# Editing a nanobody against a Fictibacillus protein

The nanobody covers a mostly helical surface of a group-specific protein from Fictibacillus, where aromatic side chains lie among polar and charged ones. All binding effects described here come from structure prediction, not from experiments.

Target sequence, possibly one domain of the protein: MKPSNIENYLDYLSSKGIRFEDGQVQFFLFGKHYCDASDVQVECAIEWMLKHQFGFDPSYFIELLKRLKEENAVSKKEAYHLFNRITSQSKKHA

Starting nanobody: QVQLVESGGGLVQAGGSLRLSCAASGSISSLAVMGWYRQAPGKQRELVAAIDYEGNTYYADSVKGRFTLSRDNAKNTVYLQMNSLKPEDTAVYYCNVYDRGSYWGQGTQVTVSS

In silico complex, binder last:
């Protein structure tokens, strides 16, 4: 089986000074498994989580993956478009 | 190999409480994610709550504020405290351990009468 793009993405983040504990990485893989998400979808959710929760937030991460599956958003463009809508809606009820 | 022993299910009136326990035996990684799923008749199995070794937790929106998941790392045991139970919480609850793949319990029935 080919290596996961998630490993490359996490290596990239580490090179920029963003590192996750081993347990947090395992949680990302759990979320991928549970949501049947692609590596691209997981990467987008991690990036958005970091921007909007300023760190590891397992509930936010899982929610983003669930929404990607519900809306069948499979590309980076589609994912970020969806996430922008979600974030705008949350501001009205936060 | 991991074996999961669930307990605590049963019949309760709406508004009541139940506490589910799940003990994992065998070798599991300190990185394992443990939690609970549920499946009502005719519905797909859904994740209810999950907790990592450090105590970071996820809850489904439908149970937030009513259910609390906790973990005793020394005993490899998780507890699901279910308060303010509703008829829609009626399901078979399955313990799950994710450690490079999933291990499942046999399930315990929770029935909430109106």
């Amino acid at each position: 089986m080919k290596p996961s793009n998630i490993e490359n993405y996490l290596d990239y983040l580490s090179s920029k000074g963003i590192r996750f504990e081993d347990g947090q990485v395992q949680f990302f893989l759990f979320g991928k498994h549970y949501c049947d998400a692609s590596d691209v979808q997981v990467e987008c959710a991690i990036e958005w989580m970091l921007k909007h929760q300023f760190g590891f937030d397992p509930s936010y991460f899982i929610e983003l993956l669930k929404r990607l599956k519900e809306e069948n958003a499979v590309s980076k463009k589609e994912a970020y478009h969806l996430f922008n809508r979600i974030t705008s809606q949350s501001k009205k009820h936060a | 190999q991991v074996q999961l022993v669930e307990s605590g299910g049963g019949l309760v009136q709406a508004g009541g409480s139940l506490r589910l326990s799940c003990a994992a035996s065998g070798s599991i990684s300190s990185l394992a994610v443990m939690g609970w799923y549920r499946q009502a008749p005719g519905k797909q199995r859904e994740l209810v709550a999950a907790i990592d070794y450090e105590g970071n937790t996820y809850y489904a929106d439908s149970v937030k504020g009513r259910f609390t998941l906790s973990r005793d790392n020394a005993k490899n045991t998780v507890y699901l405290q279910m308060n303010s139970l509703k008829p829609e919480d009626t399901a078979v609850y399955y313990c799950n351990v994710y450690d490079r793949g999933s291990y499942w319990g046999q399930g315990t029935q929770v029935t909430v009468s109106s």

The binder uses all three of its variable loops, CDR1 to CDR3. Its Val33 rests on target Phe27 and Phe30, its Tyr58 meets target Ser59, Ile62 and Lys66, and its Tyr98 lies along target Gln26, Leu29, Phe30 and His33. Tyr37 and Leu47 of its framework cover target Tyr34.

Each variant is compared with the parent sequence, the best design so far. Residues belong to the binder unless marked as the target's.

## 1. What does Val33→Leu + Asn96→Thr + Ser102→Tyr do?

The predicted effect is negative. In the parent sequence, Val33 of CDR1 touches target Phe27 and Phe30, Asn96 of CDR3 grazes the latter, and Ser102 hydrogen-bonds to target His33. Leucine may fit the rings poorly, or tyrosine may forfeit that bond, but the variant cannot be placed reliably.

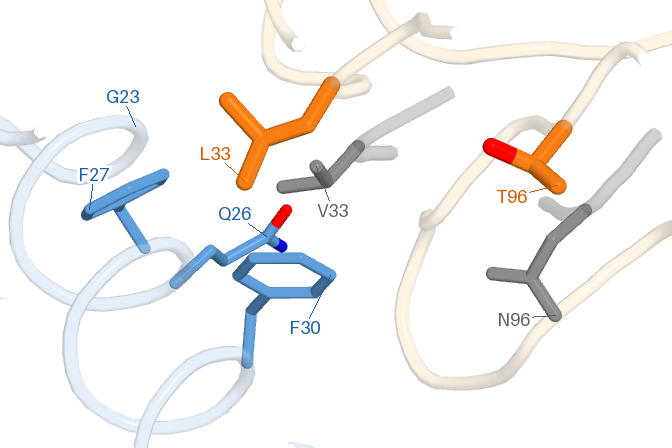
Val33→Leu + Asn96→Thr near target Phe27 and Phe30, with old side chains gray, new ones orange and target residues blue. Only one of the repeated predictions is pictured each time, with dashes for its possible hydrogen bonds; the text counts only contacts that most of the models share.

## 2. How does Val33→Asp + Tyr59→Leu + Asp99→Tyr fare?

It comes out far behind in the prediction, with no dependable pose. Tyr59 and Asp99 only brush the target, so suspicion falls on Asp33: burying a charge against phenylalanines is usually costly.

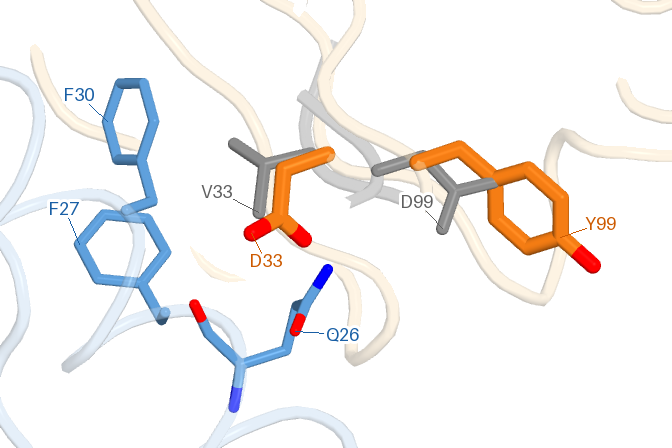
Val33→Asp + Asp99→Tyr, laid onto the parent's pose near target Gln26, Phe27 and Phe30.

## 3. What follows from Leu31→Met + Asn56→Asp + Tyr98→Thr?

These edits are predicted to diminish binding, and the new contacts are uncertain. Threonine probably cannot span the target helix from Gln26 to His33 as tyrosine does. The contacts of Leu31 with target Asp22 and Asn56 with target Phe56 may also suffer.

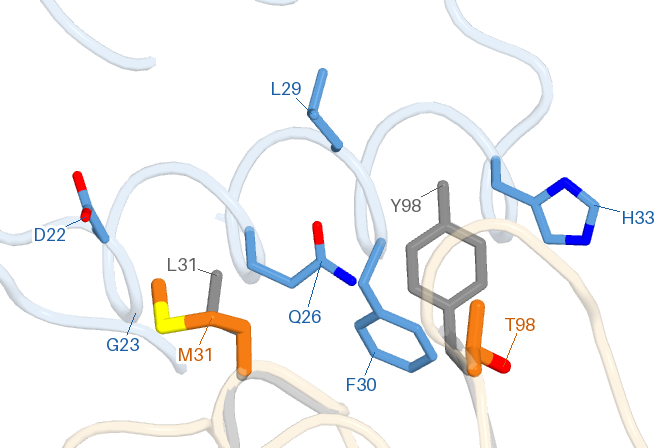
Tyr98→Thr + Leu31→Met, overlaid on the parent's pose near target Asp22, Phe30 and His33.

## 4. What happens with Tyr98→Phe + Asp99→Gln?

The predicted effect is positive, and this becomes the parent sequence. In CDR3, Phe98 keeps the ring contacts with target Gln26, Leu29, Phe30 and His33, so the hydroxyl seems dispensable. Where Asp99 hardly reaches target Gln26, Gln99 hydrogen-bonds to it through its own backbone. Either edit could supply the gain.

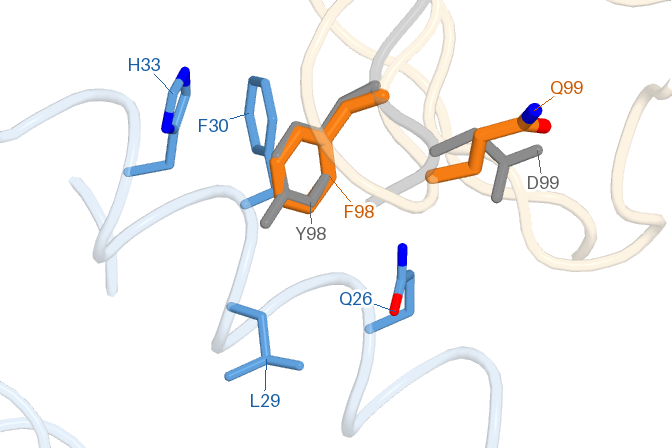
Tyr98→Phe + Asp99→Gln beside target Gln26, Leu29, Phe30 and His33.

## 5. How does Leu31→Phe + Ala50→Val + Phe98→Trp compare?

It comes out about level in the prediction and is not kept. Phe31 adds a contact with target Gly23, while Val50 and Trp98 keep their predecessors' partners. Elsewhere, Val33, Tyr37 and Leu47 lose touch with target Gln26, Tyr34 and Phe30, respectively, perhaps cancelling any benefit of the extra bulk.

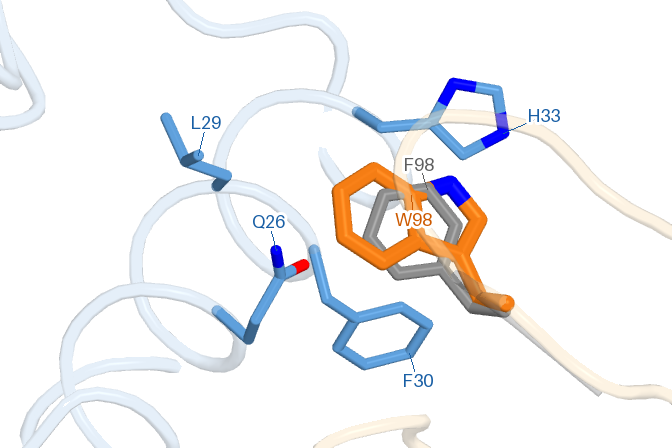
Phe98→Trp beside target Gln26, Leu29, Phe30 and His33.

## 6. What does Leu31→Ser + Tyr58→Ile do?

The pair comes out behind in the prediction, without a settled pose. Tyr58 of CDR2 leans on target Ile62 and hydrogen-bonds to target Lys66, a bond isoleucine's side chain cannot make. That may matter more than shortening Leu31 beside target Asp22.

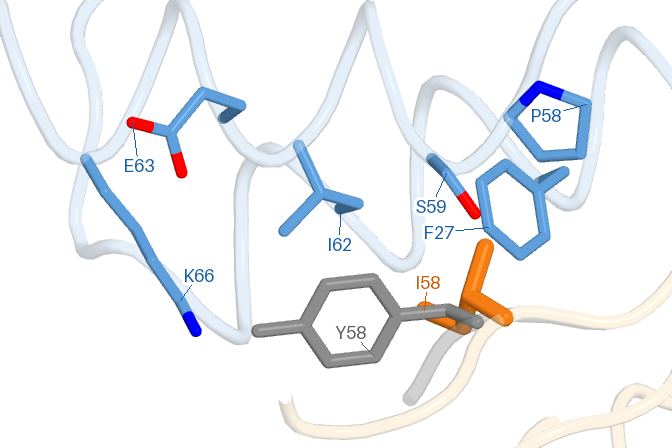
Tyr58→Ile near target Ser59, Ile62 and Lys66.

## 7. Where does Asn56→Ser + Gln99→Ser land?

Its predicted effect is negative, and its placement is unclear. Serine may be too short to preserve the contact of Asn56, in CDR2, with target Phe56. Gln99 bonds to target Gln26 through its backbone, which should depend less on the side chain.

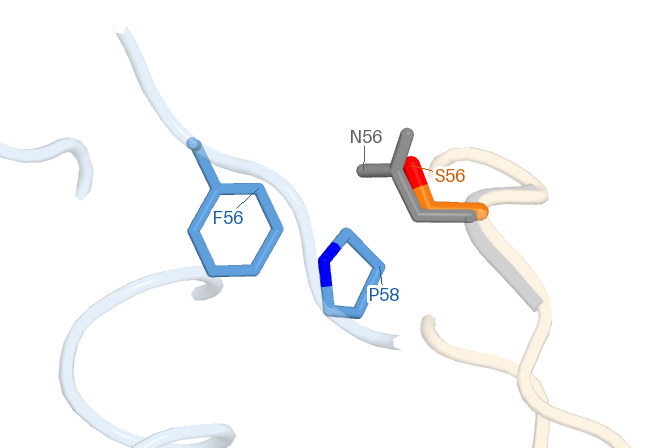
Asn56→Ser, laid onto the parent's pose near target Phe56 and Pro58.

## 8. What comes of Leu31→Tyr + Asp52→Ser + Phe98→Ile?

The combination is predicted to diminish binding sharply, and no trustworthy pose emerges. Isoleucine is hydrophobic but lacks the flat ring that covers target Leu29, Phe30 and His33, a plausible cause. Enlarging Leu31 beside target Asp22, or replacing Asp52 near target Phe27, could contribute.

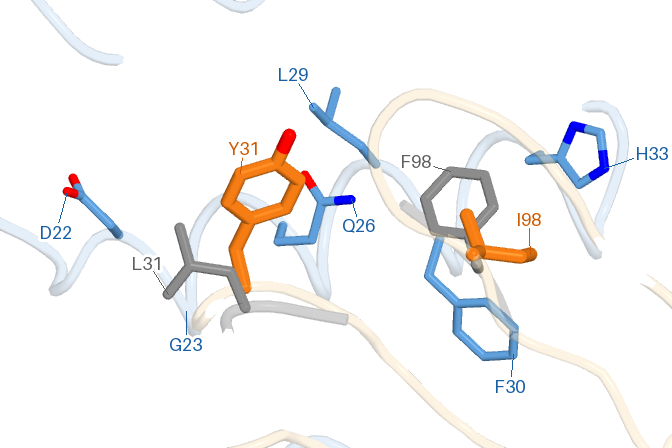
Phe98→Ile + Leu31→Tyr, overlaid on the parent's pose near target Asp22, Leu29 and Phe30.

## 9. How does Val33→Met + Asn56→Tyr + Tyr58→Ser fare?

The predicted effect is strongly negative, leaving the contacts unresolved. Methionine may crowd target Phe27 and Phe30, and tyrosine may crowd target Phe56. Meanwhile, Ser58 gives up the long aromatic side chain that reaches target Ile62 and Lys66.

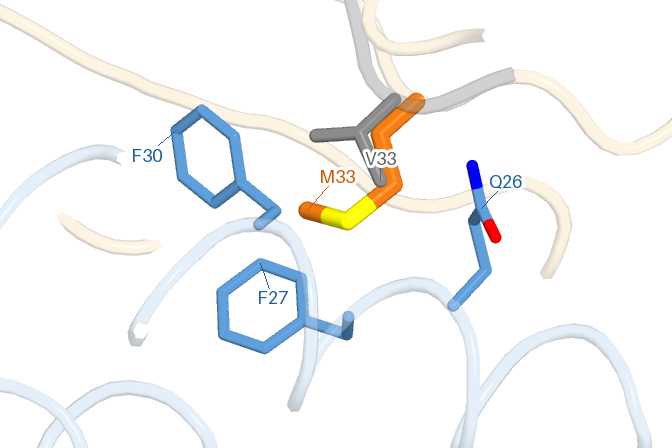
Val33→Met, laid onto the parent's pose near target Gln26, Phe27 and Phe30.

## 10. What happens with Ala50→His + Tyr58→Ile + Asn96→Tyr?

This variant falls far behind in the prediction and cannot be positioned with confidence. Ala50 of CDR2 sits against target Phe30, which Asn96 also skims, so new rings there may lack room. The Tyr58 hydroxyl that bonds to target Lys66 is again removed.

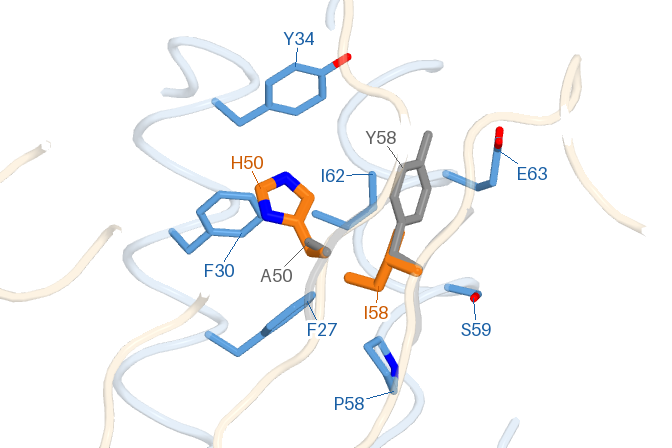
Tyr58→Ile + Ala50→His, overlaid on the parent's pose near target Phe30, Tyr34 and Ile62.

## 11. What follows from Leu31→Ser + Val33→Ile + Phe98→Tyr?

The predicted effect is roughly neutral, so the parent sequence stays. Ser31 still touches target Asp22, and Ile33 retains target Gln26, Phe27 and Phe30. Tyr98 keeps its ring contacts and adds a hydrogen bond to the backbone of target Leu29, with no net gain. Tolerance of Ser31 here points toward Tyr58→Ile as the problem in variant 6.

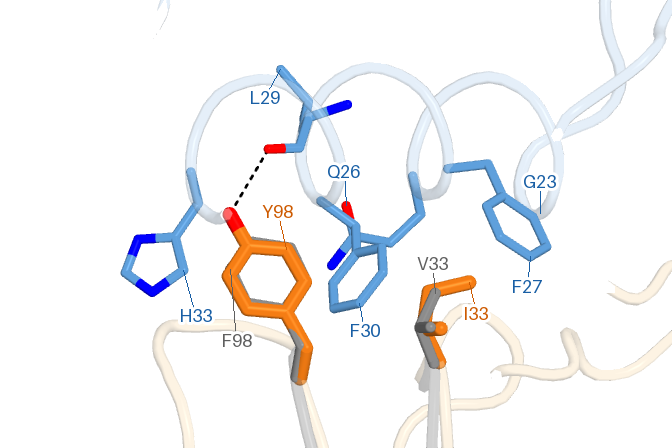
Phe98→Tyr + Val33→Ile beside target Phe27, Leu29 and Phe30.

## 12. Where does Asp52→Asn + Gln99→Ser + Gly101→Arg land?

It comes out ahead in the prediction, and all three edits carry forward. Asp52 of CDR2 only grazes target Phe27 and Phe56, whereas Asn52 rests on target Phe27 and Gly23, hydrogen-bonding to the latter's backbone. A neutral amide probably suits this aromatic neighbourhood better than a charge.

Glu54 also gains a bond to that backbone, though Phe98 loses contact with target Gln26. Ser99 preserves the backbone bond to target Gln26, and Arg101 finds no steady partner on the target.

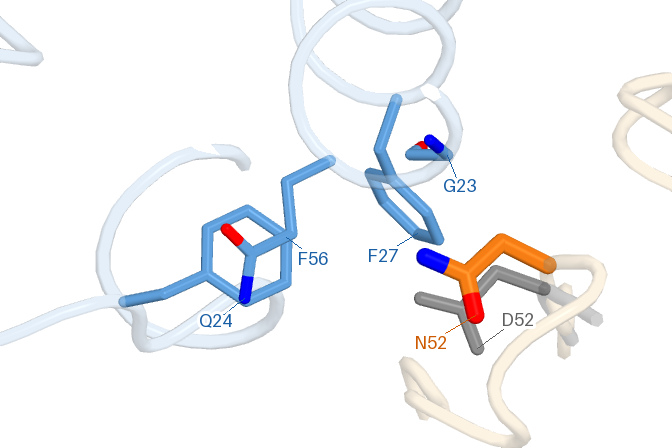
Asp52→Asn beside target Gly23, Phe27 and Phe56.

## 13. What does Asn56→Leu + Asn96→Arg do?

The pair is predicted to diminish binding greatly, with no reliable arrangement. Leucine removes a polar amide beside target Phe56, while arginine brings length and charge near target Phe30. Either could disturb the fit.

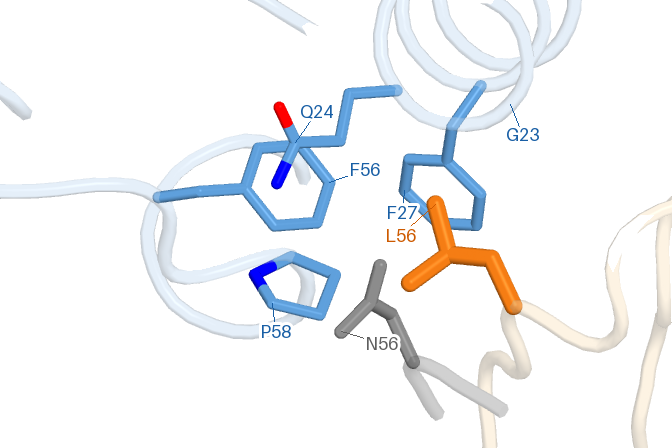
Asn56→Leu near target Phe27, Phe56 and Pro58.

## 14. How does Val33→Phe + Asn52→Tyr compare?

It comes out far behind in the prediction, its pose undetermined. Both original residues touch target Phe27, so two added rings may compete for space. Tyrosine also replaces the amide that bonds to target Gly23.

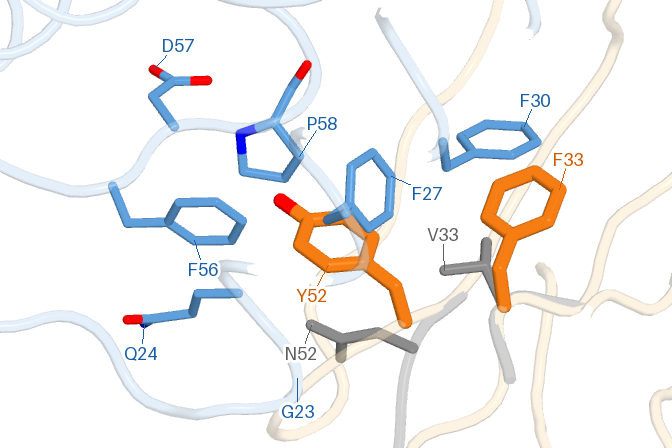
Asn52→Tyr + Val33→Phe, laid onto the parent's pose near target Gly23, Phe27 and Phe30.

## 15. What comes of Leu31→Val + Val33→Lys?

A strongly negative effect is predicted, and the contacts are uncertain. Position 31, beside target Asp22, accepts other sizes in variants 5 and 11, making Lys33 the likelier cause. Together with variant 2, this suggests that target Phe27 and Phe30 disfavor either charge there.

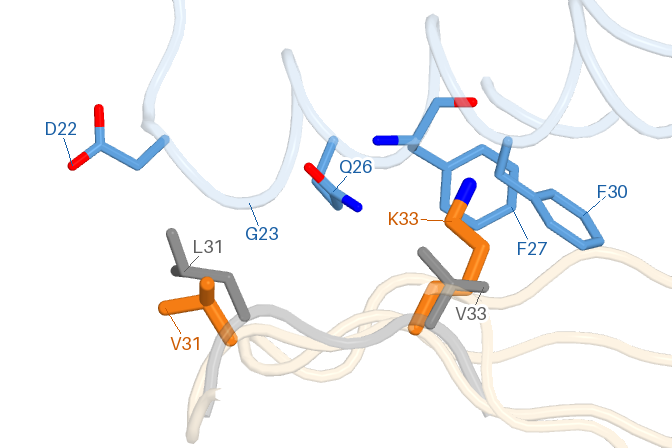
Val33→Lys + Leu31→Val, overlaid on the parent's pose near target Asp22, Phe27 and Phe30.

## 16. What happens with Tyr58→Ile + Phe98→Gln?

Binding is predicted to diminish steeply, with no convincing pose. Tyr58 now lies against target Phe27, Ser59 and Ile62, and Phe98 against target Leu29, Phe30 and His33. Removing both rings probably strips away broad contact on two helices.

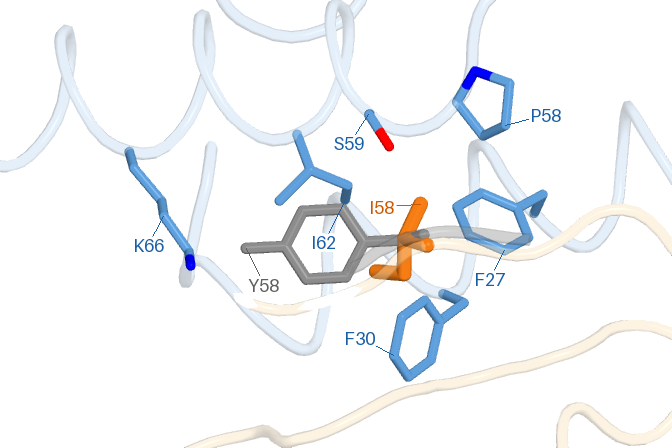
Tyr58→Ile near target Phe27, Ser59 and Ile62.

## 17. Where does Asn56→Ser + Tyr58→Arg + Asn96→Phe land?

The prediction puts it far behind and leaves its position in doubt. Serine offers less surface to target Phe56, arginine puts charge beside target Phe27 and Ile62, and phenylalanine may crowd target Phe30. Their effects cannot be separated.

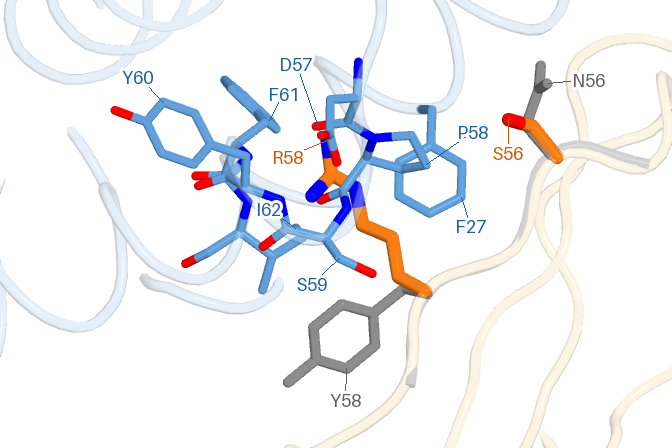
Tyr58→Arg + Asn56→Ser, laid onto the parent's pose near target Phe27, Ser59 and Ile62.

## 18. How does Val33→Ile + Tyr59→Asn + Ser99→Gln fare?

These edits are predicted to boost binding and are kept. Ile33 holds valine's contacts with target Gln26, Phe27 and Phe30, and Gln99 retains the backbone bond to target Gln26. In CDR2, the backbone of Asn59 hydrogen-bonds to target Ser59, which Tyr59 scarcely touches.

Nearby, Asn56 reaches target Phe27 and Tyr58 hydrogen-bonds to target Glu63, while Glu54 loses its bond to target Gly23. CDR2 may be seated better, though no single edit can take the credit.

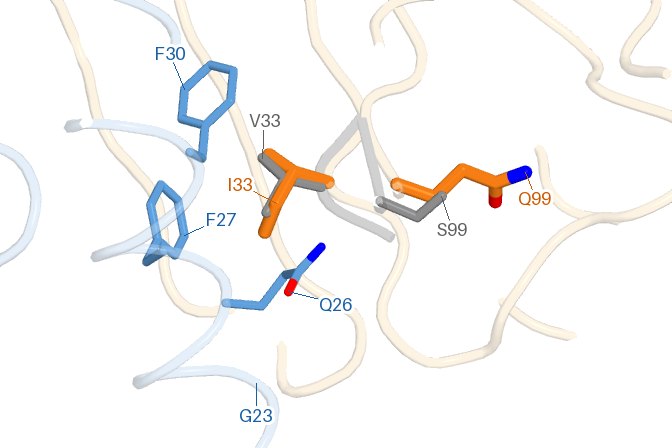
Val33→Ile + Ser99→Gln beside target Gln26, Phe27 and Phe30.

## What does this target want from a binder?

Variant 18 is the best overall, far ahead of the start in the prediction, with a moderately confident interface. It carries Val33→Ile + Asp52→Asn + Tyr59→Asn + Tyr98→Phe + Asp99→Gln + Gly101→Arg.

Final nanobody: QVQLVESGGGLVQAGGSLRLSCAASGSISSLAIMGWYRQAPGKQRELVAAINYEGNTYNADSVKGRFTLSRDNAKNTVYLQMNSLKPEDTAVYYCNVFQRRSYWGQGTQVTVSS

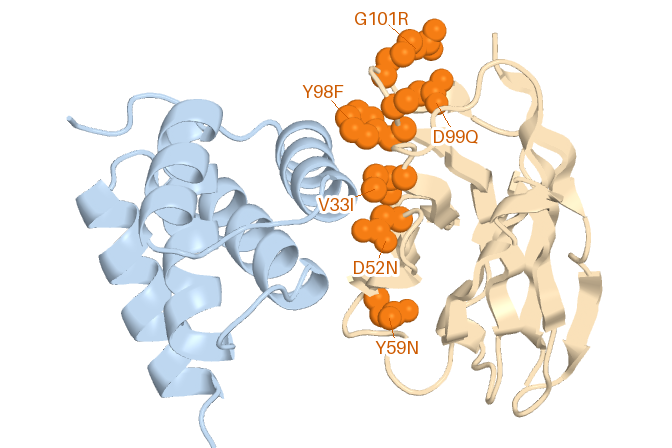
The final complex, with the target pale blue, the binder pale orange and side chains that differ from the start as orange spheres.

Because edits always come in groups, preferences at single positions are inferences. The predictions favor close hydrophobic cover of target Phe27 and Phe30: valine or isoleucine at binder position 33 and an aromatic ring at 98, with framework Tyr37 and Leu47 alongside on target Tyr34.

In CDR2, they favor Tyr58, offering both ring and hydroxyl, and neutral asparagines at 52 and 56. Positions 59 and 99 contribute backbone bonds to target Ser59 and Gln26, while position 31 appears more permissive.

The predictions argue against charge or a large ring at 33, losing the rings at 58 or 98, replacing Asn56, and adding bulk at 96 beside target Phe30.